# Refining a minibinder against tubulin-specific chaperone A

The starting design is a 92-residue minibinder that lies against the helices of tubulin-specific chaperone A from Pezizales and reaches its proline-rich N-terminus. All structures and binding outcomes here are computed predictions, not measurements.

Target sequence: MPPPSALDIRTSSVVRLIKEESSYHKELASAKKSLEKMLAGEEPDEYELRQQRKVVEETKAMIPEVRTRLQTALEALKFQLELQKSPESEPAQCKEKAQKAIDDAQKLLGEALE

Starting design: MSNAEAVKELTKFIKRRMKKASRLDKRGFKVILKYLKENPNASFEEVMYFLYDEGYGDEDKEIMAVLYYLEALENGYSPEEAEEIVEEELAR

Predicted structure:
Amino acid sequence: MPPPSALDIRTSSVVRLIKEESSYHKELASAKKSLEKMLAGEEPDEYELRQQRKVVEETKAMIPEVRTRLQTALEALKFQLELQKSPESEPAQCKEKAQKAIDDAQKLLGEALE
Amino acid sequence: MSNAEAVKELTKFIKRRMKKASRLDKRGFKVILKYLKENPNASFEEVMYFLYDEGYGDEDKEIMAVLYYLEALENGYSPEEAEEIVEEELAR
Repeated sequence: MPPPSALDIRTSSVVRLIKEESSYHKELASAKKSLEKMLAGEEPDEYELRQQRKVVEETKAMIPEVRTRLQTALEALKFQLELQKSPESEPAQCKEKAQKAIDDAQKLLGEALE
Repeated sequence: MSNAEAVKELTKFIKRRMKKASRLDKRGFKVILKYLKENPNASFEEVMYFLYDEGYGDEDKEIMAVLYYLEALENGYSPEEAEEIVEEELAR
């Protein structure tokens, strides 16, 4: 298979990091729901509660870390796209994918952290 | 060394790195380990293209360090020397 272009590499990185941050948001919501069920139930096991609280806190801590990498990847993609403004430098589809990834990342980064 | 021998050494290296890795990097290392299990004779280029195709790049320094390790093995360094080279590159 031919090697991916620099623009494709940068685009794929942003797309992956968006998916990873979204995944952690989903994991956090699920972990919090599980904790709510434990607290609403009859006499929950203290060890299980402590383990579930740890899962919630560890998952929550991952979101800022992935955001930092996403911000870095986003800036690299913007820079790469600026380098390739010439119509002949890359296929239009690749530039469209890059711009979409930029827009999606900016939308995600504009959302408040939980 | 053969590709298969290098993949075996890379697998050991990754498992050692995972012990102290962040959860985000552990996820990336698991992706690589799955690929290596399915492709036990993967070449340097195949590993490199796999990582790029999965969306790993310069911002994922711990993940991309596997390429420094594998390159060192390809250049004739021992696994121990290759690990030292990776540590030096990551410290820069």

From the binder's second helix, L24 rests on target V66 and R69, D25 forms a salt bridge with R69, and R23 and R27 pair with target E27. From its third helix, Y49 and Y52 cover target P3, P4 and I9. The following loop carries Y56, which lies against target R16, and the acidic run D58, E59 and D60, which meets a surface including target R10, S13, R16 and R69.

## The loop and the second helix

Round 1 makes the loop substitution Y56F, and predicted binding is essentially unchanged. Either ring lies against target R16, suggesting that the hydroxyl is dispensable in this setting. Binder L24 and R27 gain contacts with target E20, but the starting design remains the incumbent, the best design so far.

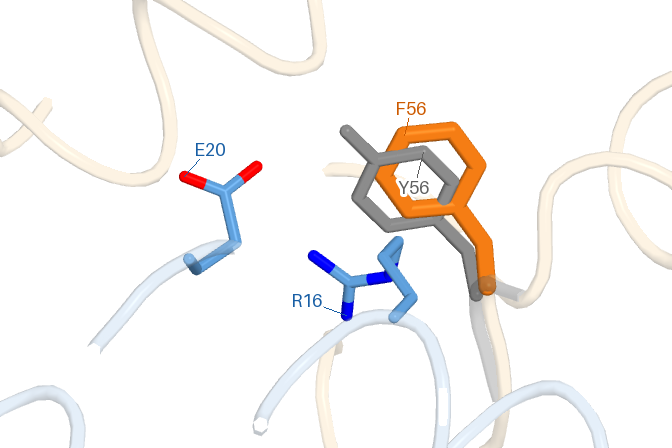
Y56F, with the old side chain in gray, the new one in orange, and target R16 and E20 in blue. The close-ups each come from a single predicted structure, whose polar contacts are dashed; the text follows the consensus of the predictions, so the two can differ.

Round 2 tries Y56E, which comes out far behind in the prediction. Glutamate might seem a natural partner for target R16, yet the variant finds no reliable placement on the target. Losing the ring and adding charge to an already acidic loop are both plausible causes.

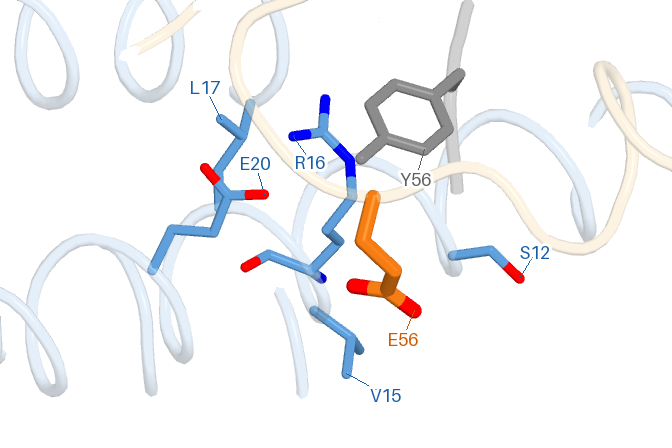
Y56E laid onto the earlier design's pose, near target S12, V15, R16, L17 and E20.

In round 3, L24I in the second helix improves predicted binding. Isoleucine keeps leucine's contacts with target V66 and R69 and extends to target Y24, M62 and E65, while binder R27 settles against target E20. Branching closer to the backbone probably fits this largely nonpolar patch better. The variant becomes the incumbent.

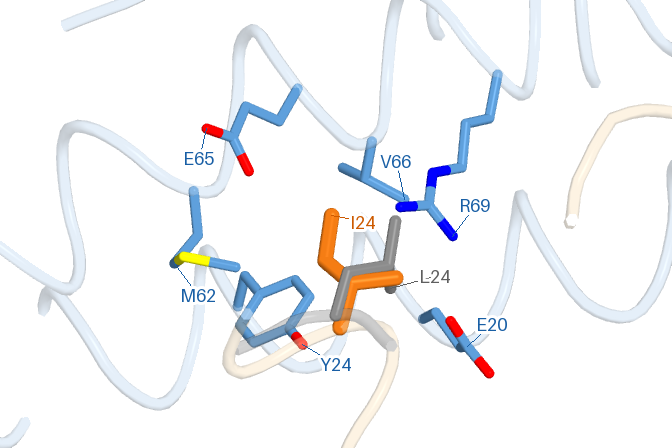
L24I among target E20, Y24, M62, E65, V66 and R69.

## The third helix, the loop and the outlying positions

Round 4 introduces D53S in the third helix, with no clear predicted effect. Aspartate only grazes target P4 and S12, and serine only S12, so there seems little to gain or lose. D53 stays.

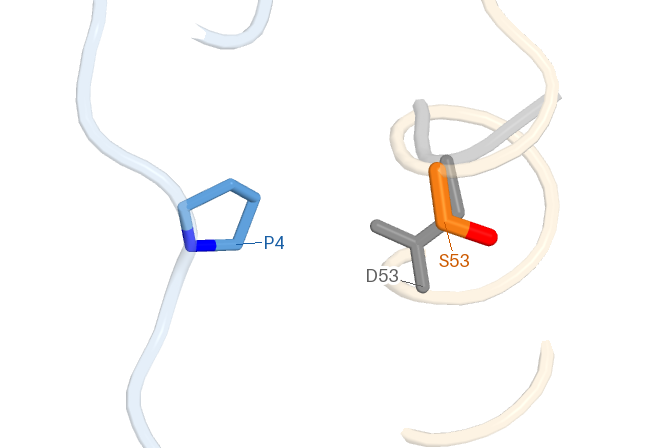
D53S beside target P4.

Round 5, Y52E, gives a poorer predicted binder. Both side chains reach target I9 from the third helix, but a charged carboxylate is probably a worse companion for that hydrocarbon side chain than a broad aromatic ring. A contact can persist while its chemistry deteriorates.

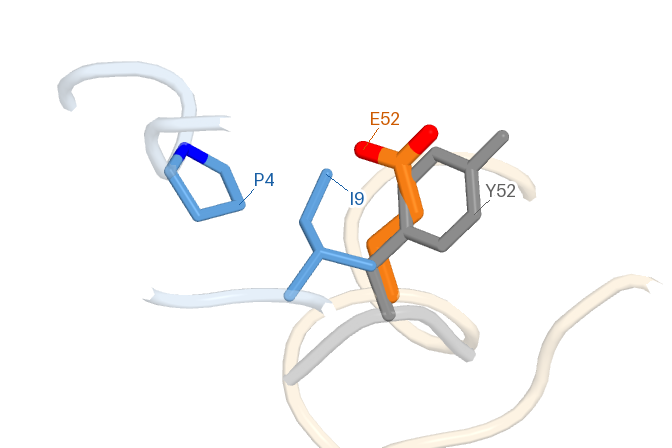
Y52E with target P4 and I9.

Round 6 places E71Q in the fourth helix and comes out level with the incumbent. Neither residue holds a contact with the target. Binder Y52 gains packing against target P4 without evident benefit, and the substitution is set aside.

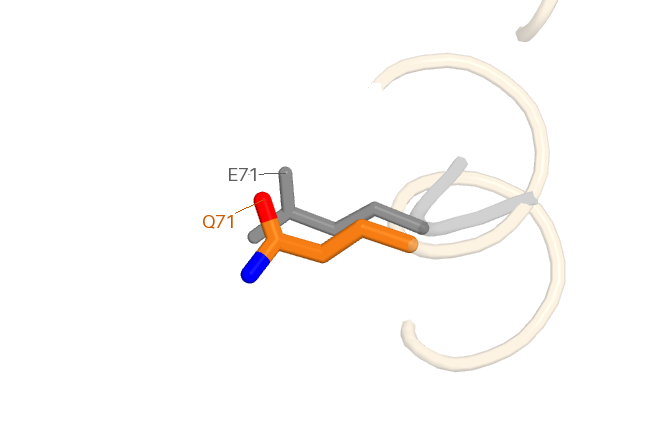
E71Q, with no target residue close enough to draw.

Round 7 applies Y56F to the design carrying I24, and predicted binding is reduced. The ring still meets target R16. Elsewhere, binder R27 shifts its packing from target E20 to Y24, binder Y52 gains target P4, and binder E59 loses target T72. These shifts do not clearly explain the result, but comparison with round 1 suggests that a substitution's effect depends on the surrounding sequence.

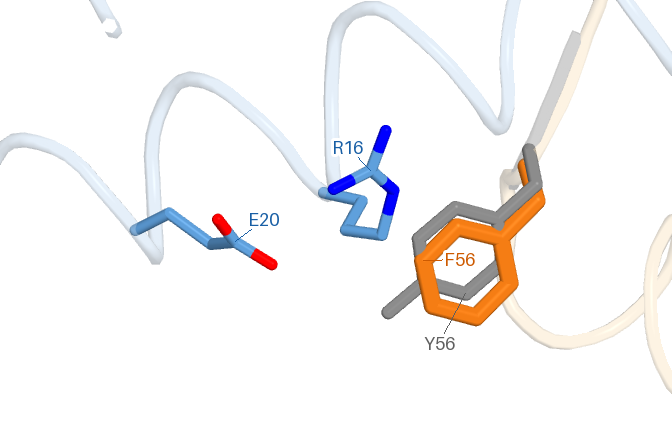
Y56F next to target R16 and E20.

With Y35W in round 8, predicted binding stays about the same. This second-helix position makes no lasting target contact with either ring. Although binder Y52 again picks up target P4, the incumbent still carries L24I alone.

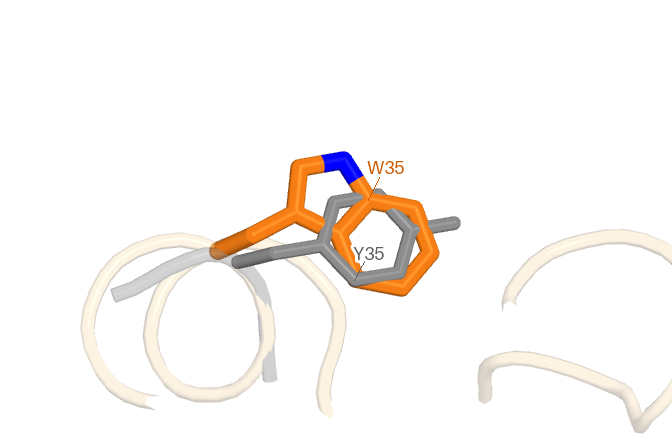
Y35W, with no target residue near enough to show.

## The acidic contacts

Round 9 combines D25N and D53S, and the predicted effect is negative. The salt bridge from binder position 25 to target R69 becomes a hydrogen bond, while S53 just brushes target S12. Binder E59 loses its packing against target L17, T72 and A73, although binder Y49 and Y52 gain target M1 and P4, respectively. Since D53S alone is neutral, the lost charge at position 25 is the likelier cause, but D25N is not tested separately.

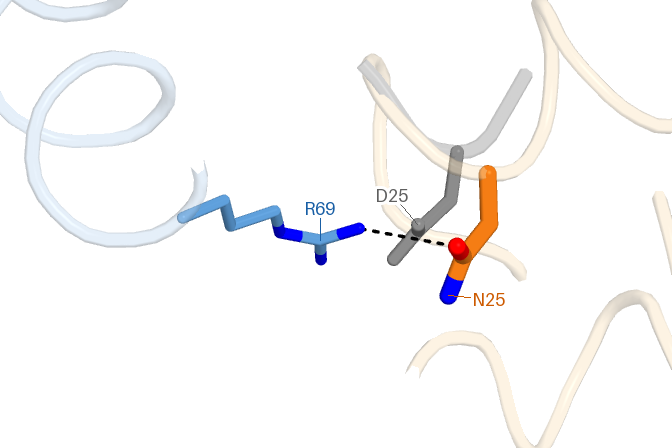
D25N facing target R69.

Round 10 makes E59T in the loop and comes out ahead in the prediction. In the incumbent, glutamate hydrogen-bonds to target S13, pairs with R16 and lies against L17, T72 and A73. Threonine merely skims target S13, A73 and A76. Its neighbors adjust: binder D60 trades its salt bridge with target R69 for a hydrogen bond to S13, and binder S22 now bonds to R69. Binder Y52 gains target P4, while binder I24 loses target Y24.

A small neutral residue may suit this partly nonpolar spot and ease the crowding of charge between binder D58 and D60, even though it makes less contact itself. E59T joins L24I in the incumbent.

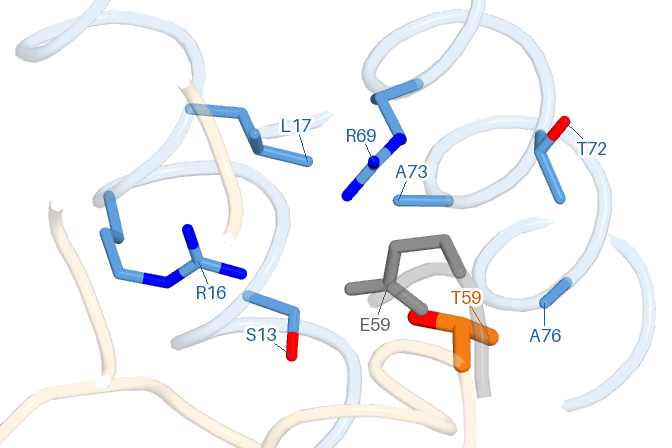
E59T with target S13, R16, L17, R69, T72, A73 and A76.

## The fourth helix and the far end of the second

Round 11 repeats E71Q on this incumbent, leaving predicted binding much as it was. Position 71 again has no stable partner on the target, so its charge appears to matter little. E71 is retained.

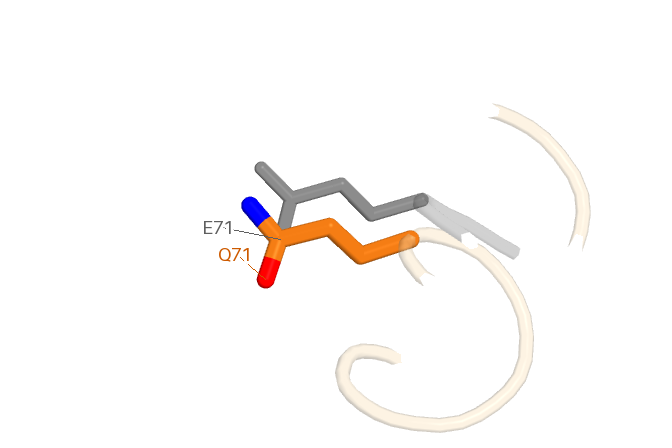
E71Q, without any target residue in drawing range.

Round 12 revisits Y35W, and the variant is about as likely to bind, by the model. The larger ring still fails to engage the target, and Y35 stays.

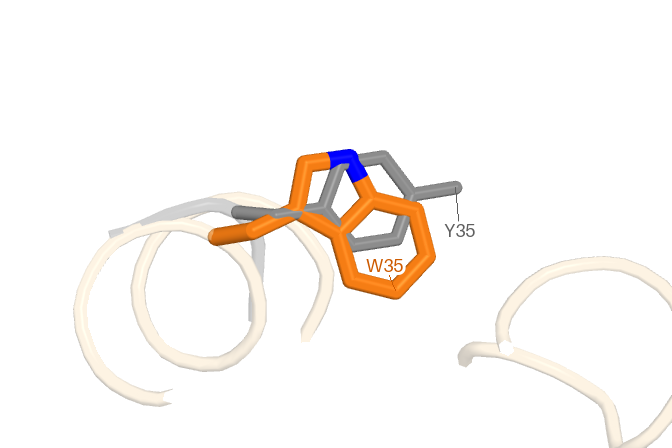
Y35W, too far from the target for any of its residues to appear.

## The second helix and its neighbors at the interface

In round 13, I24K greatly reduces predicted binding. Isoleucine nestles against target M62, E65, V66 and R69, whereas the lysine variant has no dependable bound arrangement. Lysine could in principle pair with target E65, but it would probably bring positive charge onto nonpolar side chains and close to R69.

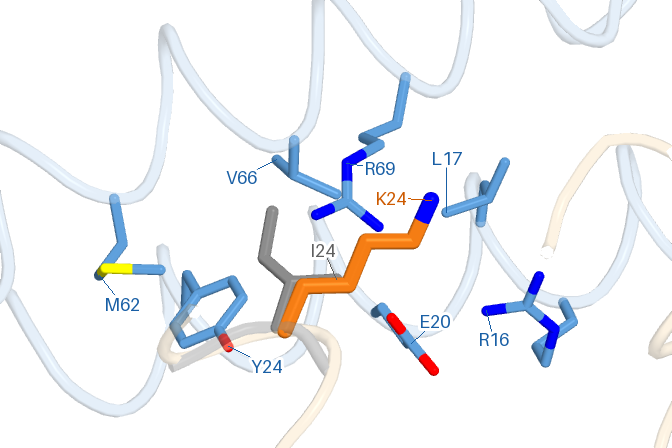
I24K laid onto the earlier design's pose, among target residues including Y24, M62, V66 and R69.

Round 14 tests D25H, which is less likely to bind, by the model. Like asparagine, histidine offers target R69 a hydrogen bond in place of a salt bridge. Binder S22 also lets go of R69, and binder D60 of target S13 and R16, although binder R27 gains a salt bridge with target E27. Together with round 9, this suggests that negative charge matters at position 25.

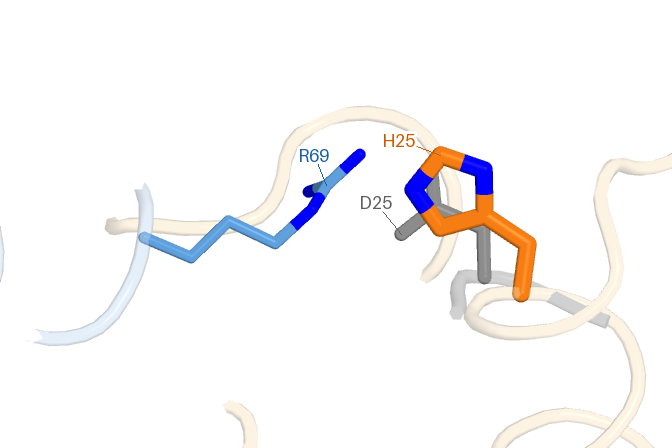
D25H opposite target R69.

Round 15 pairs R23S in the second helix with E54A in the third, yielding a better predicted binder. Serine keeps the contact with target M62 but gives up the salt bridge to target E27. Binder R27 takes over that bridge and moves its packing from target E20 to target Y24, which binder I24 also regains. Position 54 only grazes target R16, before and after.

Removing one arginine may let the other settle more favorably, but neither substitution is tested alone, so neither can take the credit. Both enter the incumbent.

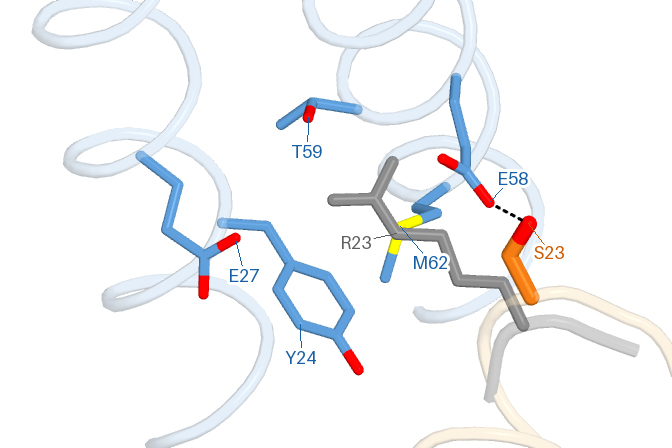
R23S with target Y24, E27, E58, T59 and M62.

Round 16 combines D25N and T59E, and the predicted effect is strongly negative. The salt bridge to target R69 again becomes a hydrogen bond, while the restored glutamate pairs with target R10 and bonds to S13. Binder S22, R27 and G57 lose their contacts with target R69, M62 and S13, respectively, though R27 gains target E20 and S23. The result agrees with rounds 9 and 10, but each substitution's share is unknown, and neither is kept.

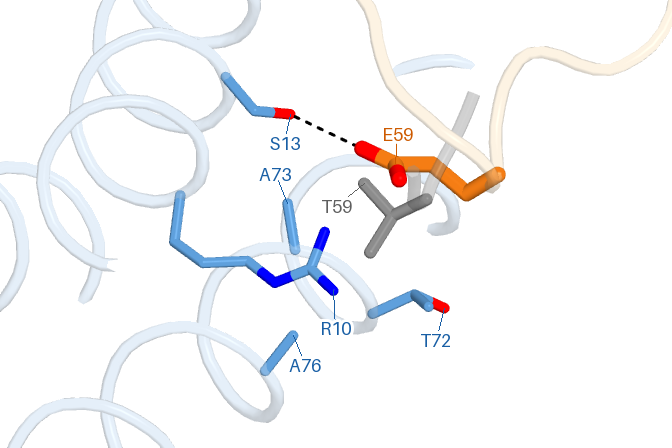
T59E near target R10, S13, T72, A73 and A76.

## The whole interface

The best design overall is that of round 15, carrying R23S, L24I, E54A and E59T. It comes out far ahead of the starting design in the prediction, and its interface is modeled with confidence.

Final design: MSNAEAVKELTKFIKRRMKKASSIDKRGFKVILKYLKENPNASFEEVMYFLYDAGYGDTDKEIMAVLYYLEALENGYSPEEAEEIVEEELAR

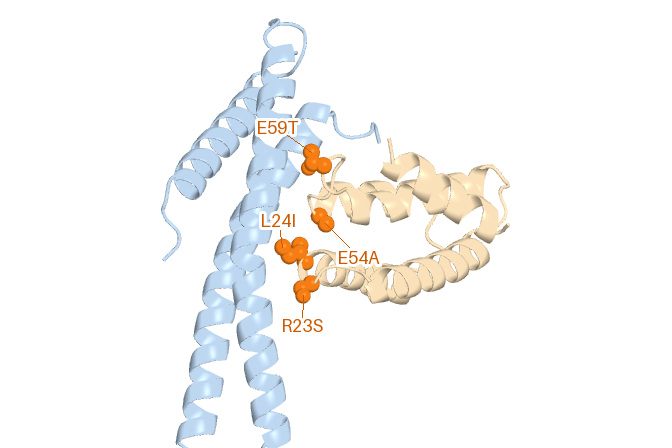
The final complex, with the target in pale blue, the binder in pale orange, and side chains that differ from the start as orange spheres.

Against this target, the predictions favor a second helix with isoleucine at binder position 24, on the patch around target M62 and V66, and aspartate at 25, opposite target R69. Binder R27 adds contacts with target Y24 and E27. Small residues at binder positions 23 and 54 are favored as a pair.

Toward the target's N-terminus, binder Y49 and Y52 cover the prolines and I9. In the loop, the predictions favor tyrosine at 56 against target R16, and threonine over glutamate at 59. Binder D58 and D60 pair with target R10 and R16, while the backbones of binder G55 and G57 bond to target S13.

The substitutions tried alone at binder positions 35, 53 and 71 make little predicted difference. What the predictions advise against is lysine at 24, glutamate in place of the rings at 52 or 56, and loss of the negative charge at 25.